Scientist: The target is a CoA-binding domain-containing protein from Sphaerotilus hippei: MPRTVAVVGLSDRASRPSHRVATYLREAGWTVVPVHPLLQTWEGLPCWPDLDQVPVPIDVVDVFRRTEDVLPVARAAVRIGARCLWQQQGVVNTEADRLARAAGLLSVMDRCLLVDHARRLA

The starting design is an 87-residue minibinder: NHERYRSKYERADALFDELFNFAERLAKNRNPDTRRRFERYAEDFMERFEEILEEDDDDDDEDYDDEDYFFEAMQAMRFDYYLFRNR

Predicted starting complex, target first:
Amino acid sequence: MPRTVAVVGLSDRASRPSHRVATYLREAGWTVVPVHPLLQTWEGLPCWPDLDQVPVPIDVVDVFRRTEDVLPVARAAVRIGARCLWQQQGVVNTEADRLARAAGLLSVMDRCLLVDHARRLA
Amino acid sequence: NHERYRSKYERADALFDELFNFAERLAKNRNPDTRRRFERYAEDFMERFEEILEEDDDDDDEDYDDEDYFFEAMQAMRFDYYLFRNR
């Protein structure tokens, strides 16, 4: 059963972690929804400028943004009814974490979704 | 033929590609020394990366943000480091 992840700050360059994680998840059967203010497409998928414009339900909001930019993303994740806010490695915004948990979302900081997903399958 | 100039950001992008290619080669040829080899490479990568972004560039290109580039570099190093943690 596919899971749906919005990858916020998803790069169009294959050498970037956001691209590598999104590619892994897509190959693992996840529905990947690219979110970036300046990209039109990502690997043939439509790319949305922000979470509010995403036209499908989102299970996980996976964040590749600088810590100071995370809080608006967390607010949007709550607004759209996401189930989880995932702050990637090096992304630690404790205010965003508290906001997400207070709204009932699962909330993770400073972890890589690819790594944790691969470990659960092993 | 107009390839004689590369911005500091294009050169920084090339370092990301070098890191990626190096990490892929290490992943394909893992051995007990893989983590140490990556750590040595990562130190060199960051030194070269910082030197590029610290250059005085008269380019008024507002499309690039040095802080975003530094963030991506730190994240890329941590990502590949974690991939090699399990030896």
């Amino acid at each position: 059963m596919p899971r749906t992840v919005a990858v916020v700050g998803l790069s169009d360059r294959a050498s970037r972690p956001s691209h590598r994680v999104a590619t892994y998840l897509r190959e693992a059967g996840w529905t990947v929804v690219p979110v970036h203010p300046l990209l039109q497409t990502w690997e043939g998928l439509p790319c949305w400028p922000d979470l509010d414009q995403v036209p499908v339900p989102i299970d996980v909001v996976d964040v590749f943004r600088r810590t100071e930019d995370v809080l608006p993303v967390a607010r949007a994740a709550v607004r759209i009814g996401a189930r989880c806010l995932w702050q990637q490695q090096g992304v630690v915004n404790t205010e965003a974490d508290r906001l997400a948990r207070a709204a009932g979302l699962l909330s993770v900081m400073d972890r890589c979704l690819l790594v944790d997903h691969a470990r659960r399958l092993a | 033929n107009h390839e004689r100039y590369r911005s500091k950001y294009e050169r920084a992008d090339a370092l990301f590609d070098e890191l990626f290619n190096f990490a892929e080669r290490l992943a394909k040829n893992r051995n007990p020394d893989t983590r140490r080899r990556f750590e040595r490479y990562a130190e060199d990568f960051m030194e070269r990366f910082e030197e590029i972004l610290e250059e005085d560039d008269d380019d008024d290109d507002e499309d690039y943000d040095d802080e975003d580039y530094f963030f991506e570099a730190m994240q890329a190093m941590r990502f590949d480091y974690y991939l090699f943690r399990n030896r």

Where do they meet?

Colleague: Binder helix 1 lies against target Arg13, Ser15, Arg16 and Arg20. Helix 3 reaches across target Pro17 and Arg20 to loops carrying Arg66 and Gln89. All structures and binding effects here come from computation, not measurement. Each trial alters the parent, meaning the best design so far.

Scientist: Binder Ala76, in helix 3, rests on target Pro17. Will the target be bound less tightly after Ala76Arg?

Colleague: Yes, far less tightly, by prediction. No reliable pose emerges, but a long, positive side chain probably fits poorly near target Arg20.

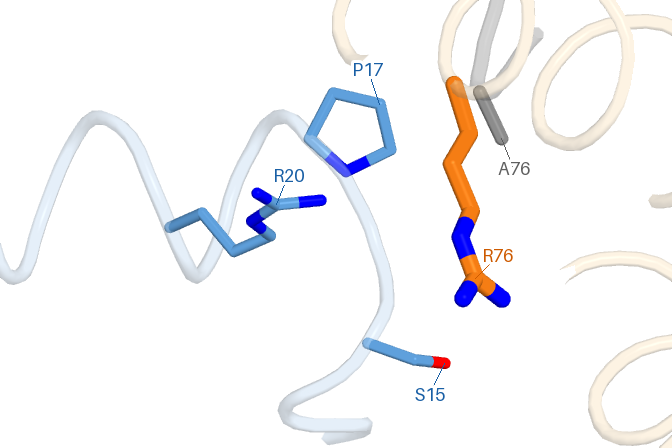
Ala76Arg, with the old side chain gray, the new one orange, and target Ser15, Pro17 and Arg20 blue. Only one of the repeated predictions is pictured each time, with dashes for its possible hydrogen bonds; only those that persist from model to model count as bonds in the text.

Scientist: In helix 1, binder Phe20 touches target Ser15 and Arg20. Does Phe20Ile outperform the parent?

Colleague: No, it is predicted to underperform badly, and its placement is uncertain. Isoleucine may lack the reach and flat face to cover those residues.

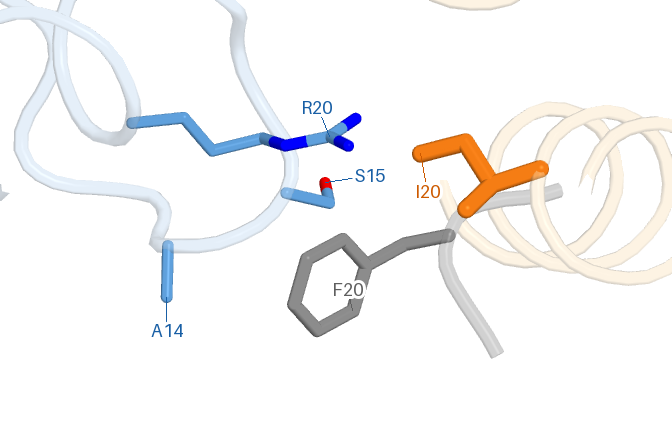
Phe20Ile beside target Ala14, Ser15 and Arg20.

Scientist: Binder Phe71, in helix 3, contacts target Phe64, Arg65, Arg66 and Val91. What is expected of Phe71Met?

Colleague: Decline. It is a large one, with no dependable pose. Flexible methionine may replace the ring's broad packing poorly.

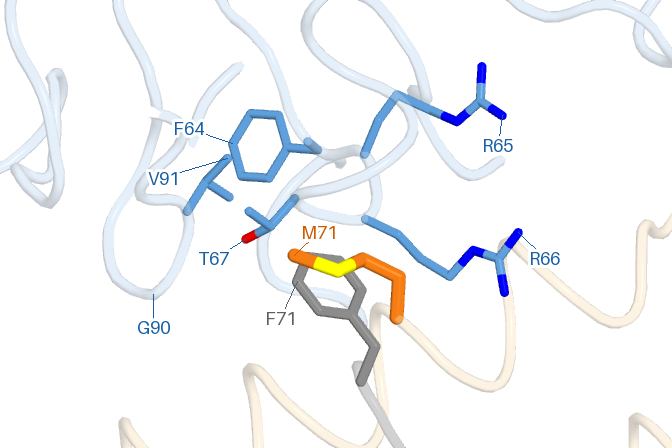
Phe71Met among target Phe64, Arg65, Arg66 and Val91.

Scientist: Further along, binder Phe79 nestles against target Pro17, Arg20, Val21, Cys112 and Leu114. Is Phe79Val predicted to bind more strongly?

Colleague: No, it appears to bind more weakly. Its contacts are unresolved, but valine is probably too short for this largely nonpolar patch.

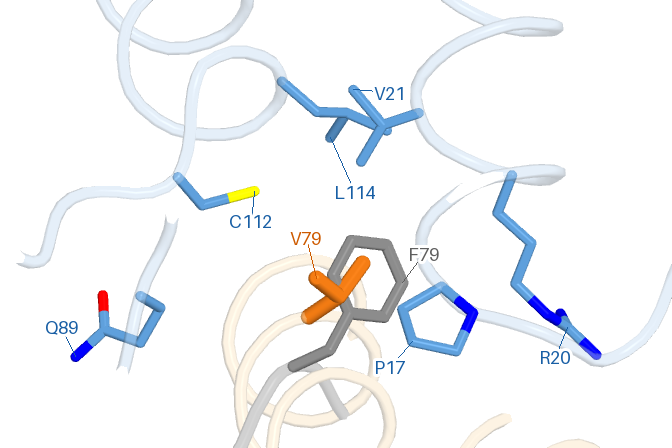
Phe79Val with target Pro17, Arg20, Val21, Cys112 and Leu114.

Scientist: Binder Glu72, in helix 3, forms a salt bridge with target Arg16. True or false: Glu72Trp changes binding very little.

Colleague: False; predicted binding deteriorates sharply, leaving no clear arrangement. Trading a complementary charge for a bulky ring is the likely cost.

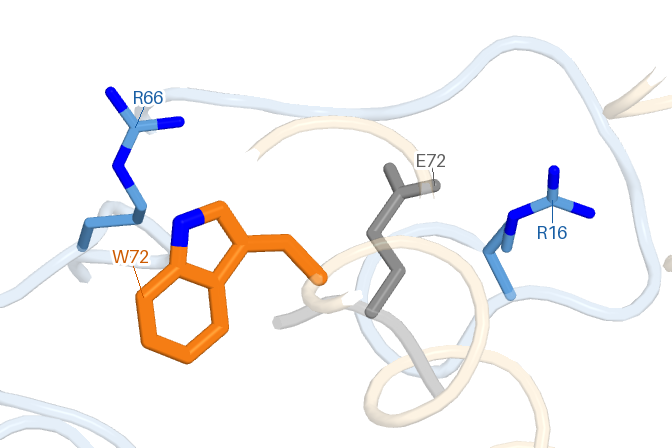
Glu72Trp overlaid on the parent's pose, near target Arg16 and Arg66.

Scientist: On that helix, binder Gln75 touches target Pro17 and Phe64 and hydrogen-bonds to the target's Gln89 backbone. If the parent acquires Gln75Ser, which way does binding move?

Colleague: Downward, the prediction says. The pose is uncertain, though serine presumably cannot reach far enough to keep that bond and packing.

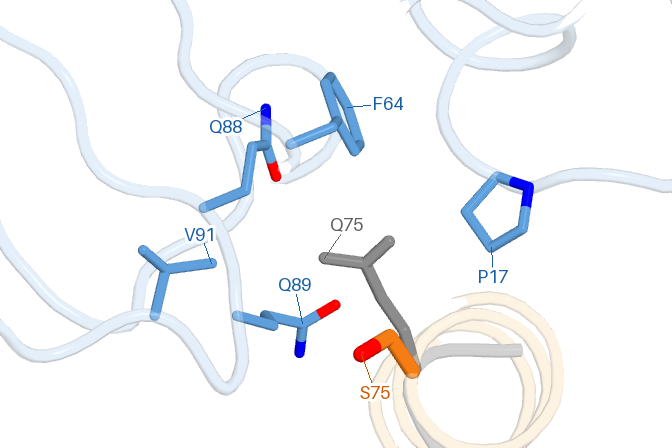
Gln75Ser overlaid on the parent's pose, with target Pro17, Phe64 and Gln89.

Scientist: Late in helix 3, binder Tyr82 leans on target Gln89. Will Tyr82Thr loosen binding?

Colleague: Yes, computed binding is much looser, with no trustworthy placement. Threonine may be too small to supply the ring's contact surface.

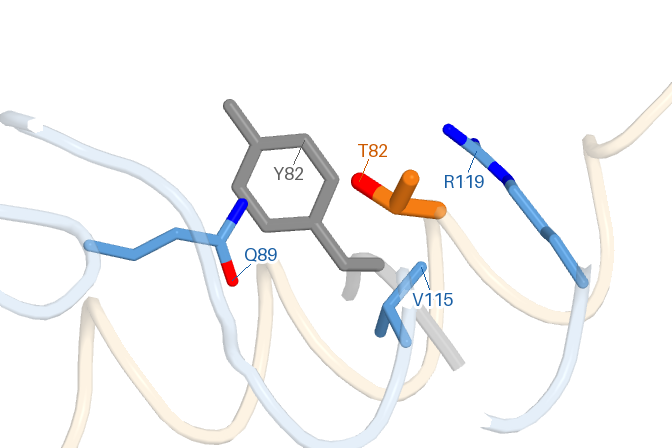
Tyr82Thr near target Gln89, Val115 and Arg119.

Scientist: The parent is still the starting design, with its Phe79 on the patch around target Pro17 and Leu114. Does Phe79Met outperform it?

Colleague: Yes, it is predicted to, and it becomes the parent. Met79 touches target Pro17 and Arg20 and makes a backbone hydrogen bond with target Gln89. Binder Arg78 gains contact with target Gln89, and binder Leu83 with target Leu114 and Val115. Meanwhile, binder Phe71 and Gln75 leave target Phe64, and binder Tyr82 leaves target Gln89. Methionine, longer than valine and more pliable than phenylalanine, may let the helix settle better.

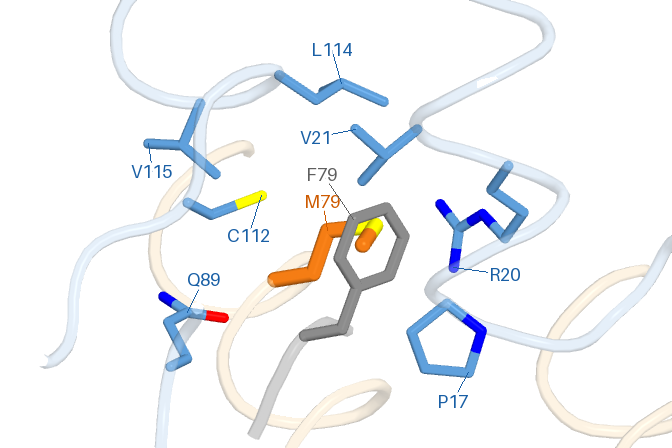
Phe79Met amid target Pro17, Arg20, Gln89 and Leu114.

Scientist: Back to binder Ala76, against target Pro17. What is the forecast for Ala76Asn?

Colleague: Improvement. The gain is large, and the substitution is carried forward. Asn76 lies against target Pro17 and Arg20, hydrogen-bonding to that arginine and to the target's Ser15 backbone. Elsewhere, a salt bridge forms between binder Asp65 and target Arg66, while one between binder Arg78 and target Asp110 disappears, as does binder Met79's backbone bond. A compact, neutral amide seems to satisfy polar groups where arginine would bring crowding and repulsion.

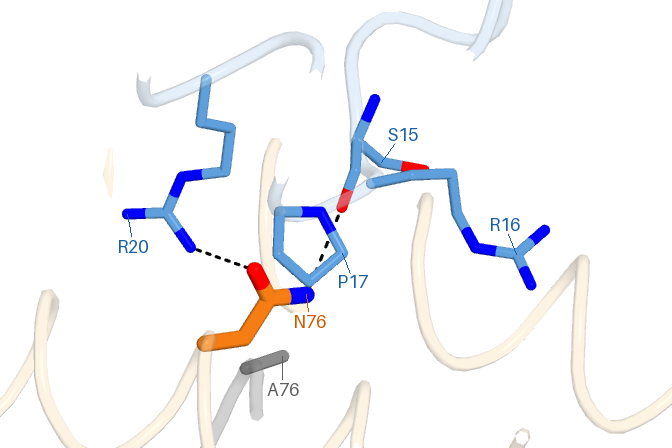
Ala76Asn with target Ser15, Arg16, Pro17 and Arg20.

Scientist: Binder Arg78, in helix 3, touches target Gln89 and Val115 but sits near the like charge of target Arg119. Is Arg78Tyr predicted to bind more strongly?

Colleague: No, it appears to bind far more weakly, without a settled pose. Arginine's flexible reach may matter more than any repulsion.

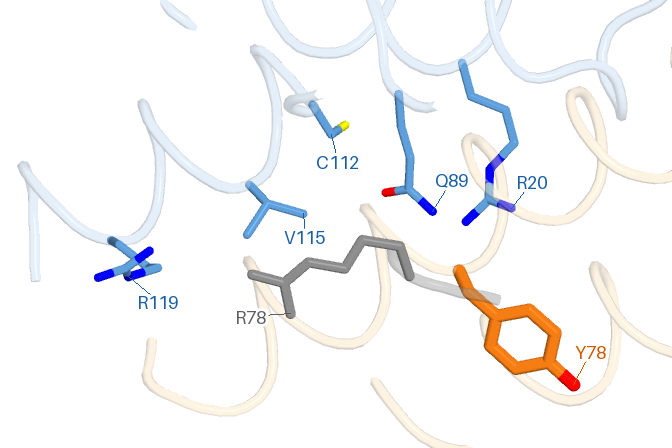
Arg78Tyr overlaid on the parent's pose, near target Gln89, Val115 and Arg119.

Scientist: Nearby, binder Asp80 pairs with target Arg20. True or false: Asp80Tyr makes little difference.

Colleague: False; modelled binding deteriorates greatly. No convincing pose results, and losing the salt bridge is a plausible cause.

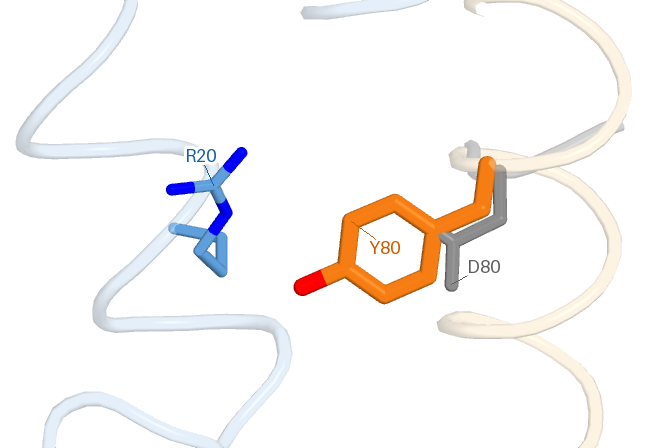
Asp80Tyr beside target Arg20.

Scientist: Early in helix 3, binder Tyr64 lies against target Arg66. Where would Tyr64Gln take binding?

Colleague: Steeply downward, by prediction, with the binder's placement unclear. The ring might support the local structure as well as touch the target.

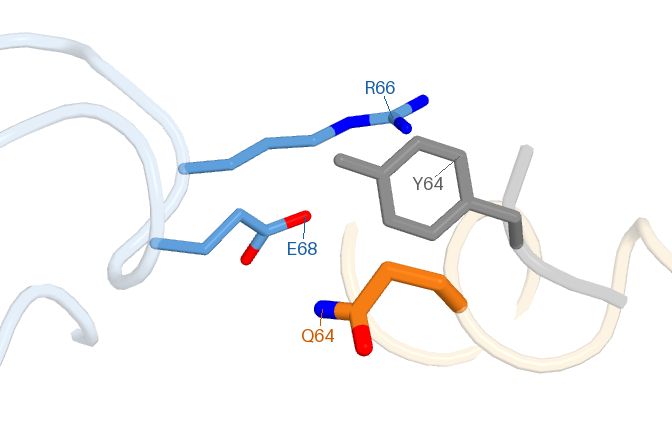
Tyr64Gln near target Arg66 and Glu68.

Scientist: Binder Phe71 now only grazes target Gly90. Will the target be held less tightly after Phe71Leu?

Colleague: No, more tightly in the prediction, so this becomes the parent. Leu71 sits against target Gly90, although binder Met74 loses a backbone hydrogen bond with target Gln89, and binder Glu67 nears the like-charged target Glu68. Branched leucine may fit this loop more snugly. Methionine's decline comes from a different parent, so shape and context could both matter.

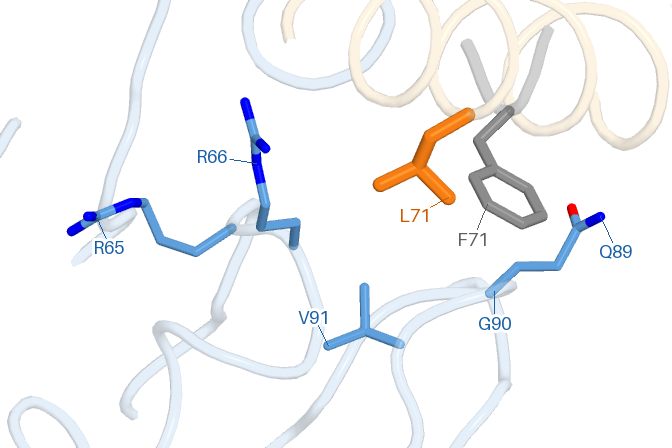
Phe71Leu with target Arg66, Gln89, Gly90 and Val91.

Scientist: In this parent, binder Tyr64 has no lasting target contact. Does Tyr64Gln outperform the parent here?

Colleague: No, it is expected to underperform severely, with no reliable pose. The contacts do not explain this; an effect on the binder's own structure is possible.

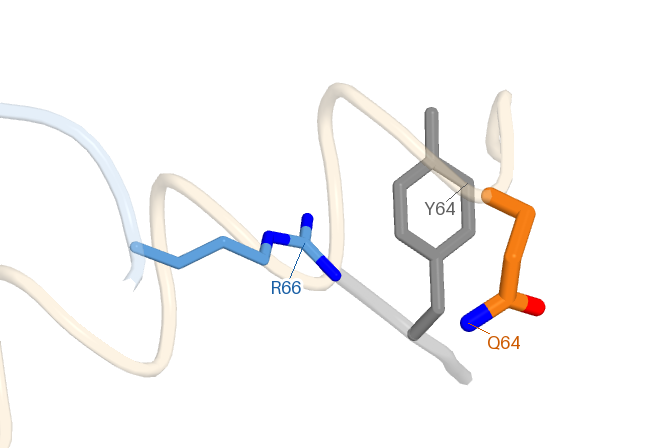
Tyr64Gln overlaid on the parent's pose, beside target Arg66.

Scientist: Its neighbour, binder Asp65, now just brushes target Arg66. A verdict on the predicted effect of Asp65Thr?

Colleague: Decline. The drop is large, and the pose shifts, with Thr65 making no consistent contact. Binder Asp13 loses its salt bridges to target Arg13 and Arg16, and binder Phe16 leaves target Arg16. Binder Tyr5, Tyr64 and Leu83 instead meet target Arg13, Arg16 and Tyr24, respectively. The aspartate may help orient the binder.

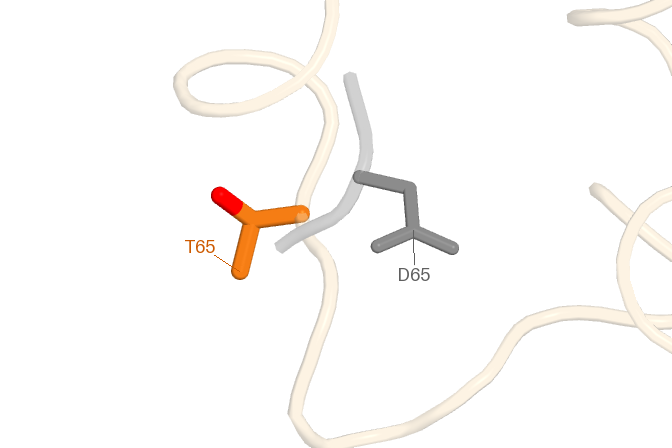
Asp65Thr, with the parent overlaid on the new pose and no target residue close enough to draw.

Scientist: In helix 1, binder Phe16 rests against target Arg16. Is Phe16Tyr predicted to bind more strongly?

Colleague: No, it appears to bind much more weakly, and its contacts cannot be assigned. Perhaps the added hydroxyl lacks room or a hydrogen-bond partner.

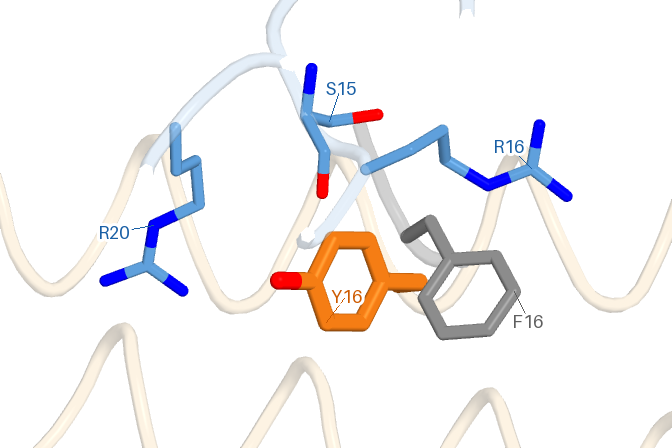
Phe16Tyr overlaid on the parent's pose, with target Ser15, Arg16 and Arg20.

Scientist: Which design is best overall?

Colleague: Phe71Leu/Ala76Asn/Phe79Met, predicted to bind far better than the start, with a confidently modelled interface: NHERYRSKYERADALFDELFNFAERLAKNRNPDTRRRFERYAEDFMERFEEILEEDDDDDDEDYDDEDYFLEAMQNMRMDYYLFRNR

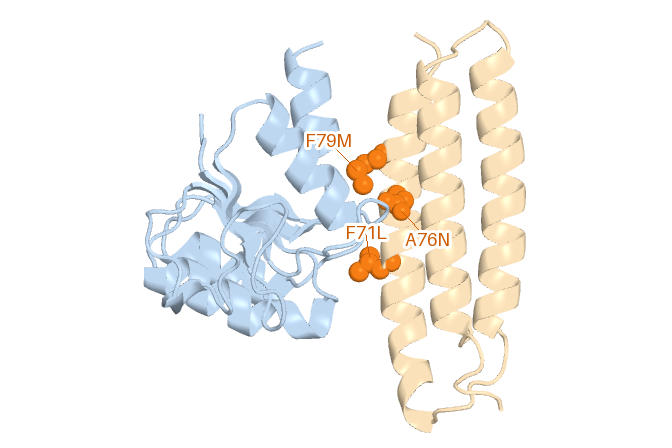
The final complex, with the target pale blue, the binder pale orange and side chains that differ from the start as orange spheres.

Scientist: So what does this target want from a binder?

Colleague: The predictions favor acidic side chains facing its arginines: binder Asp13 with target Arg13 and Arg16, and binder Asp68, Glu72 and Asp80 with target Arg66, Arg16 and Arg20, respectively. At the centre they favor neutral amides, with binder Gln75 bonding to the target's Gln89 backbone, and binder Asn76 to the target's Ser15 backbone and Arg20.

For packing, they favor binder Leu71 against target Gly90, and a long, flexible Met79, which in the final complex reaches target Pro17, Arg20, Val21, Cys112 and Leu114. They also favor keeping the binder's Phe16 and Phe20 rings, along with its Arg78 and Tyr82 against target Val115.

They disfavor shortening binder positions 75 and 79 to serine and valine, putting arginine at 76, and trading salt bridges for aromatic bulk. They also caution against treating binder Tyr64 and Asp65 as dispensable merely because they hardly touch the target.